Biochemist: The target is a DUF6265 domain-containing protein from Bacteroidota, with this sequence: MKKIVLLFAVTLLSHQTFAQLKAAVKDLSFMAGKWTLKHEWGDMEEFWGAPMGDNMASIFRCVKDGKVVFYEFMVIEETDGVPVMKLRHFNKGSIGWEDKDRPYLMPAIKLTKNEVLFESVDKTVRITYRRVSPVKLDCILDEKDKKGVWKKDVFNYSLSK

The starting minibinder is: SETPEEAIARSYALIREIEREQRELRELLRKIADGEGVELDEEIRSYILASLREIQKLIITLSAAGSKYDDLAARAQRARQALERIYREYKAQ

A model of the two together, with the target as the first chain:
Amino acid sequence: MKKIVLLFAVTLLSHQTFAQLKAAVKDLSFMAGKWTLKHEWGDMEEFWGAPMGDNMASIFRCVKDGKVVFYEFMVIEETDGVPVMKLRHFNKGSIGWEDKDRPYLMPAIKLTKNEVLFESVDKTVRITYRRVSPVKLDCILDEKDKKGVWKKDVFNYSLSK
Amino acid sequence: SETPEEAIARSYALIREIEREQRELRELLRKIADGEGVELDEEIRSYILASLREIQKLIITLSAAGSKYDDLAARAQRARQALERIYREYKAQ
Repeated sequence: MKKIVLLFAVTLLSHQTFAQLKAAVKDLSFMAGKWTLKHEWGDMEEFWGAPMGDNMASIFRCVKDGKVVFYEFMVIEETDGVPVMKLRHFNKGSIGWEDKDRPYLMPAIKLTKNEVLFESVDKTVRITYRRVSPVKLDCILDEKDKKGVWKKDVFNYSLSK
Repeated sequence: SETPEEAIARSYALIREIEREQRELRELLRKIADGEGVELDEEIRSYILASLREIQKLIITLSAAGSKYDDLAARAQRARQALERIYREYKAQ
């Protein structure tokens, strides 16, 4: 049974300027929708709102046997012409994991018409969103393990109402 | 395949291992701050981040297993928070 990891390893942005994809959040509209997946941890829902100017927002939840396992809140915001994904994890009750001023940060480093690649500043995590069809969105998570070896997990989301 | 009891035992072992690693990492950070010839390196940074991801997955696994593991999940969350503080301190070097 594959472990699905929707947890993003995140580094604090150290005020370094991001090199040097220039893109707009409006170019990420292919991600918009309510996306669902059945998983061993529970049923997952990742909802991306359409672009609203320079930002997009998402709520994720994982639910097992009618009870919340965890939430995520994610935004994508333009910083110096680069879309940057920022996220936080929450327990049931909206009890946050990360410190108040320190969400995880992942700048976009590649964009095509139906695909965006985000990479953590320390380059140990990559997340790809790819619109495979009008009803399918893939989220591909690549992470380095403790031995420095890249591991891949794929989330094959389906569009829901 | 691993039973629920084996998964929980492995969870306890992982949390204890991470707590032990935290003490070692704090001593390493003290040596760096004191100029004792220890240098920052990317392997240590990458290792800390991978450990953070591992304990995050554990917290989710325990939460999915039910409320009887809430105390263990809380211990794992404290270990995660401590490791996150170590990473930030390390990065600030």

Structural biologist: Every structure here is a model of binder and target together, so the outcomes are predictions rather than measurements.

Biochemist: The binder's Glu21, in helix 1, forms a salt bridge with target Lys146. Its Arg53, in helix 2, hydrogen-bonds to target Thr124 and the Lys144 backbone and lies against Val125 and Glu143. Would you expect Glu21Arg/Arg53Asn to loosen the hold?

Structural biologist: Yes, the predicted hold loosens drastically, leaving no reliable pose. Asparagine probably cannot reach arginine's partners, and Arg21 could repel Lys146. Either mutation might be responsible.

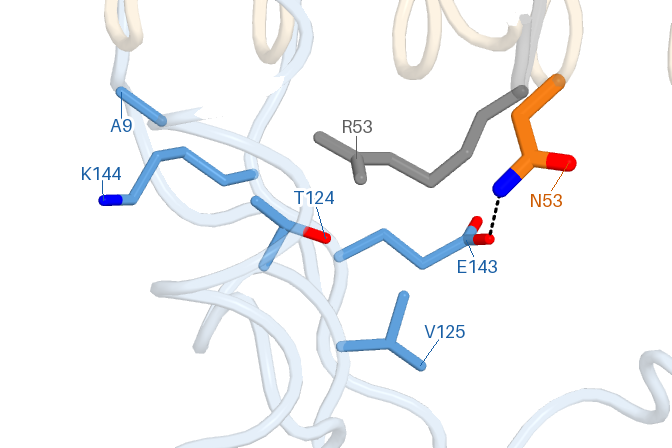
Arg53Asn near target Thr124, Val125, Glu143 and Lys144, with the old side chain gray, the new one orange and target residues blue. Each close-up shows one of several predicted models, with close polar atoms joined by dashes; the text follows the consensus of the predictions, so the two can differ.

Biochemist: In binder helix 2, Ala50 rests against target Asp145 and Lys146, and Gln56 against Trp97. Before I order Ala50His/Gln56Leu, is it predicted to hurt binding?

Structural biologist: Yes, modelled binding suffers badly, with no trustworthy placement. Histidine may be too bulky for alanine's spot, though losing the polar glutamine could also matter.

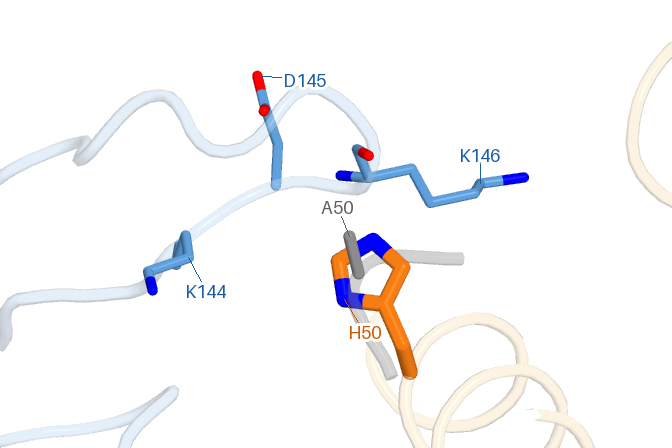
Ala50His beside target Lys144, Asp145 and Lys146.

Biochemist: Arg53Lys/Ile60Met changes that same arginine and a helix 2 isoleucine nestled against target Trp41, Phe70 and Trp97. Is the predicted effect enhancing, neutral or detrimental?

Structural biologist: Severely detrimental, and the predicted pose is uncertain. Lysine keeps the charge but lacks arginine's broad hydrogen-bonding group, while flexible methionine may fit the aromatic patch less snugly than branched isoleucine.

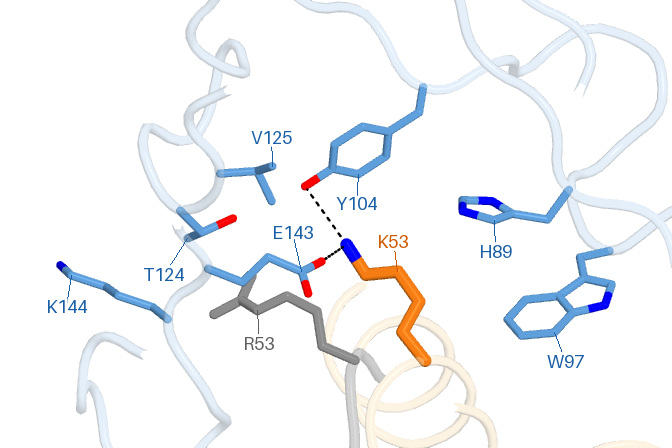
Arg53Lys with target residues including Thr124, Val125, Glu143 and Lys144.

Biochemist: Binder Ser51, in helix 2, grazes target Lys146, and Glu84, in helix 3, grazes Glu98. What affinity change is expected for Ser51Tyr/Glu84Asn?

Structural biologist: A predicted decrease. Tyr51 leans on Lys146 and Asn84 brushes Asp99, but the binder shifts. Its Ser46 and Gln56 gain hydrogen bonds to target Asp122 and His89, while Glu21 loses Lys146 and Leu49 leaves Asp122. Accommodating tyrosine may cost more than it returns. We keep the starting design.

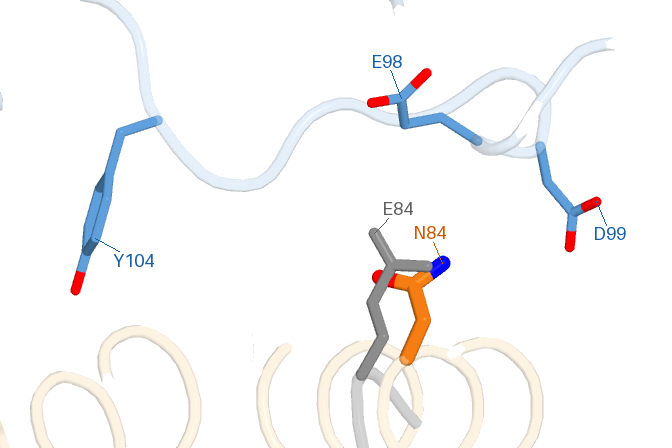
Glu84Asn near target Glu98, Asp99 and Tyr104.

Biochemist: Binder Ser63, in helix 2, only skims target Val69, and Gln77, in helix 3, lies against Trp97. Does Ser63Arg/Gln77Met cost any predicted binding?

Structural biologist: No, it gains in the model and becomes the current lead. Arg63 hydrogen-bonds to the Val69 backbone, and Met77 stays against Trp97. The pose shifts, adding a hydrogen bond from binder Gln81 to the Trp97 backbone and contact between binder Glu24 and target Met1. Arginine's reach and methionine's suitability for an aromatic neighbor could both help.

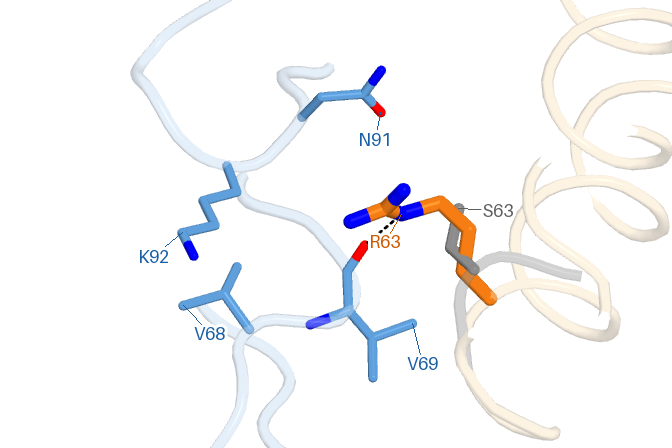
Ser63Arg with target Val68, Val69, Asn91 and Lys92.

Biochemist: Binder Glu43, in helix 2, brushes target Ile4 and Phe8, while Tyr87, in helix 3, has no consistent partner. Should Glu43Met/Tyr87Trp loosen the hold?

Structural biologist: Yes, it is predicted to loosen. Neither new side chain settles on the target, and a shift removes those new Glu24 and Gln81 contacts. That may explain the decline, but the cause of the shift is unclear.

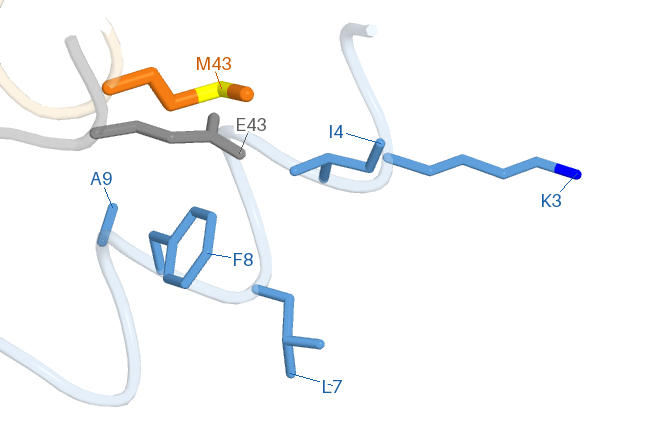
Glu43Met with target Lys3, Ile4, Leu7, Phe8 and Ala9.

Biochemist: In binder helix 2, Tyr47 lies against target Lys146, and Arg53 now adds a salt bridge with Glu143 to its other contacts. Would Tyr47Ile/Arg53Phe hurt predicted binding?

Structural biologist: Yes, heavily, and the model finds no convincing pose. Phenylalanine offers neither charge nor side-chain hydrogen bonds, which probably suits this polar site poorly. Losing tyrosine's ring may contribute too.

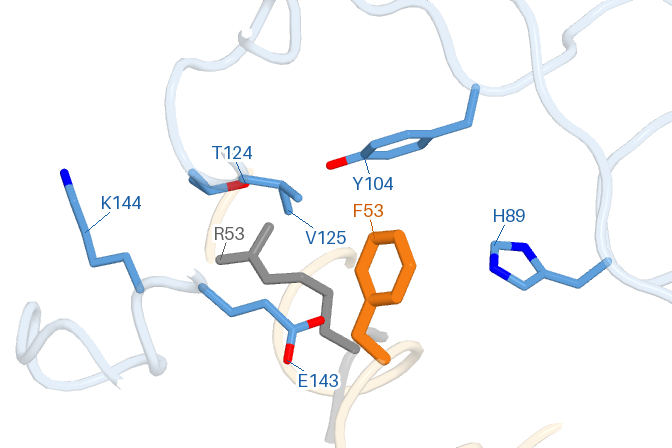
Arg53Phe with target residues including Thr124, Val125, Glu143 and Lys144.

Biochemist: Binder Leu25, in helix 1, has no lasting target contact. Lys57, in helix 2, lies against target Trp41 and forms salt bridges with Glu143 and Asp153. How would you classify the predicted effect of Leu25Phe/Lys57Asp?

Structural biologist: Detrimental. Phe25 finds no partner. Asp57 still touches Trp41 but loses both salt bridges, and binder Gln81 loses its hydrogen bond. Putting an acid near two target acids is the likely problem.

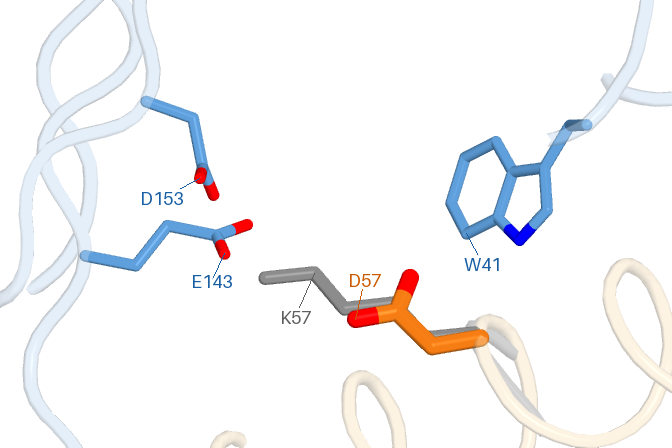
Lys57Asp with target Trp41, Glu143 and Asp153.

Biochemist: Neither binder Gln22, in helix 1, nor Leu52, in helix 2, touches the target consistently. What affinity change is expected for Gln22Val/Leu52Ile?

Structural biologist: A predicted increase, so both mutations join the current lead. Val22 remains without a partner and Ile52 merely brushes target Tyr104. The contacts don't explain the gain.

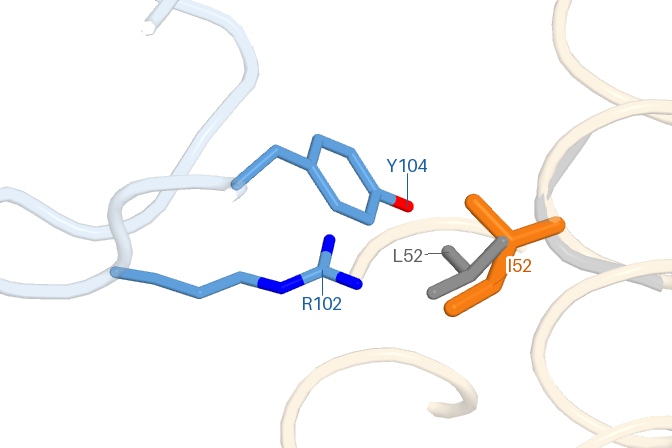
Leu52Ile near target Arg102 and Tyr104.

Biochemist: Asp41, in a binder loop, has no regular partner, while Leu49, in helix 2, rests on target Asp122. Does Asp41Ser/Leu49Gly cost anything?

Structural biologist: No, predicted binding holds, and the current lead stays. Neither replacement engages the target, but binder Tyr87 gains a hydrogen bond to Asp122, perhaps compensating for the leucine.

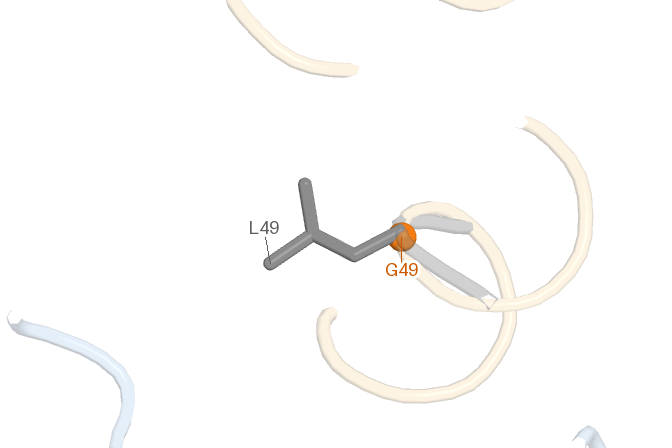
Leu49Gly, with the old binder laid onto the new pose and no target residue close enough to draw.

Biochemist: Leu25Lys/Asp41Lys changes those helix 1 and loop positions again, both lacking stable target contacts. Would you expect a looser hold?

Structural biologist: No, the modelled hold is essentially unchanged, so neither mutation is kept. The lysines find no partners. Binder Glu21 loses its salt bridge with target Lys146, suggesting that this bridge is dispensable.

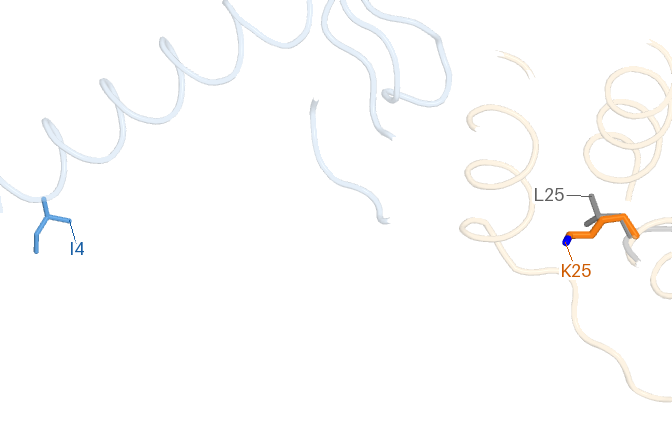
Leu25Lys with target Ile4.

Biochemist: Binder Leu28, in helix 1, has no persistent contact, and Ser46, in helix 2, skims target Asp122 and Thr124. Before I order Leu28Val/Ser46His, is it expected to hurt?

Structural biologist: No, it's predicted to be about neutral. Val28 stays uninvolved, while His46 hydrogen-bonds to the Asp122 backbone and rests on Thr124. Those gains may just offset the cost of shedding water. The current lead stands.

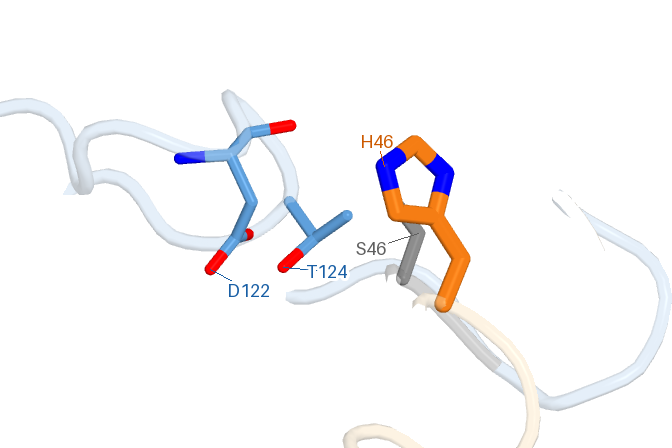
Ser46His beside target Asp122 and Thr124.

Biochemist: In binder helix 2, Tyr47 lies against target Lys146 and Glu54 forms a salt bridge with it. Is Tyr47Ile/Glu54Arg predicted to be enhancing, neutral or detrimental?

Structural biologist: Strongly detrimental. Ile47 still touches Lys146, but Arg54 puts a positive charge beside it, and binder Glu84 loses contact with target Asp99. Repulsion is the likely cause, although both variants containing Tyr47Ile fare badly, so it may share the blame.

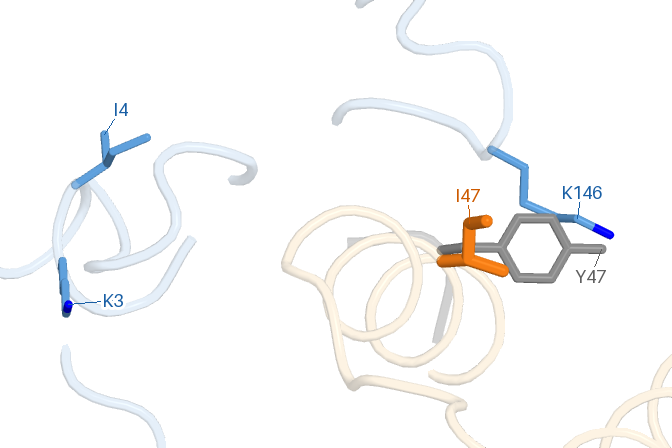
Tyr47Ile with target Lys3, Ile4 and Lys146.

Biochemist: Binder Glu17, in helix 1, also forms a salt bridge with target Lys146, while Glu43, in helix 2, now lacks a regular partner. What affinity change is expected for Glu17Val/Glu43Arg?

Structural biologist: None to speak of in the prediction, so the current lead stays. Val17 only grazes Lys146, and Arg43 finds no partner. The lysine's other acidic neighbors probably suffice.

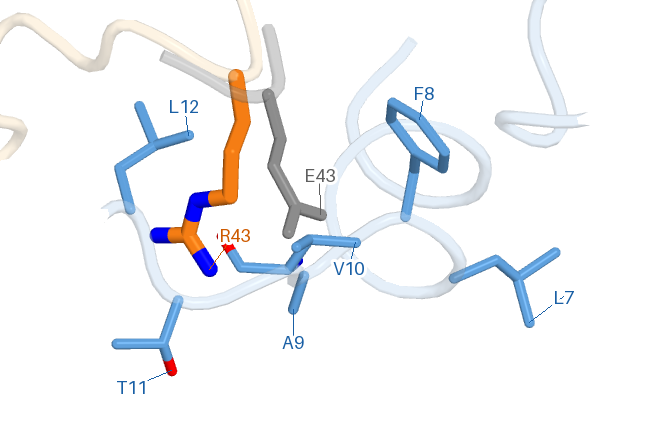
Glu43Arg with the target stretch from Leu7 to Leu12.

Biochemist: Binder Ile44, in helix 2, has no sustained target contact, and Tyr87, in helix 3, just brushes target Arg102. Does Ile44Trp/Tyr87Ser cost any binding?

Structural biologist: No, predicted binding holds level, and neither mutation is carried forward. Neither new residue engages the target, so these positions seem peripheral.

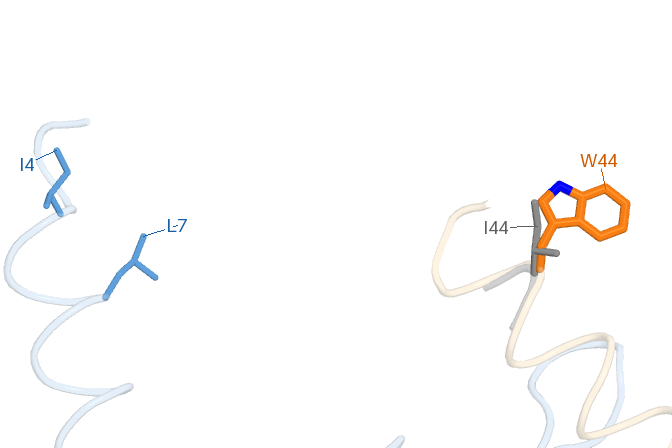
Ile44Trp with target Ile4 and Leu7.

Biochemist: Which design is best overall?

Structural biologist: The one carrying Gln22Val/Leu52Ile/Ser63Arg/Gln77Met, which has a confidently modelled interface and better predicted binding than the start. Its sequence is: SETPEEAIARSYALIREIEREVRELRELLRKIADGEGVELDEEIRSYILASIREIQKLIITLRAAGSKYDDLAARAMRARQALERIYREYKAQ

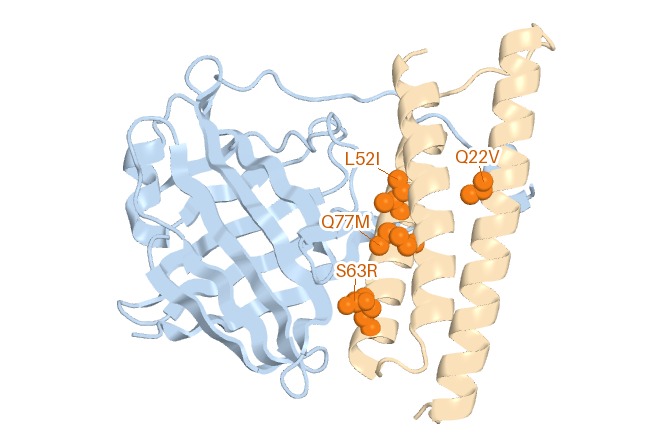
The final complex, with the target pale blue, the binder pale orange and side chains that differ from the start as orange spheres.

Biochemist: What does this target want from a binder?

Structural biologist: The predictions favor an interface carried by helix 2 with support from helix 3, though paired mutations leave individual contributions uncertain.

The target's aromatic patch of Trp41, Phe70 and Trp97 suits nonpolar binder side chains: Ile59, Ile60, Ala64 and Met77. Around it, binder Thr61 hydrogen-bonds to Trp41, Arg63 to the Val69 backbone, and Arg80 and Gln81 to the Trp97 backbone.

Charges should be complementary. The models favor binder Arg53 by target Thr124 and Glu143, Lys57 by Glu143 and Asp153, and Arg80 and Arg88 by Glu98 and Asp99. Target Lys146 suits acidic Glu54, with Tyr47 and small Ala50 alongside, while the bridges from binder Glu17 and Glu21 each appear expendable.

They argue against replacing Arg53, even with lysine, reversing the charge at binder positions 54 or 57, and adding bulk at 50 or 51. Binder positions 28, 41, 44, 46 and 49 tolerate the substitutions tried, without a predicted gain.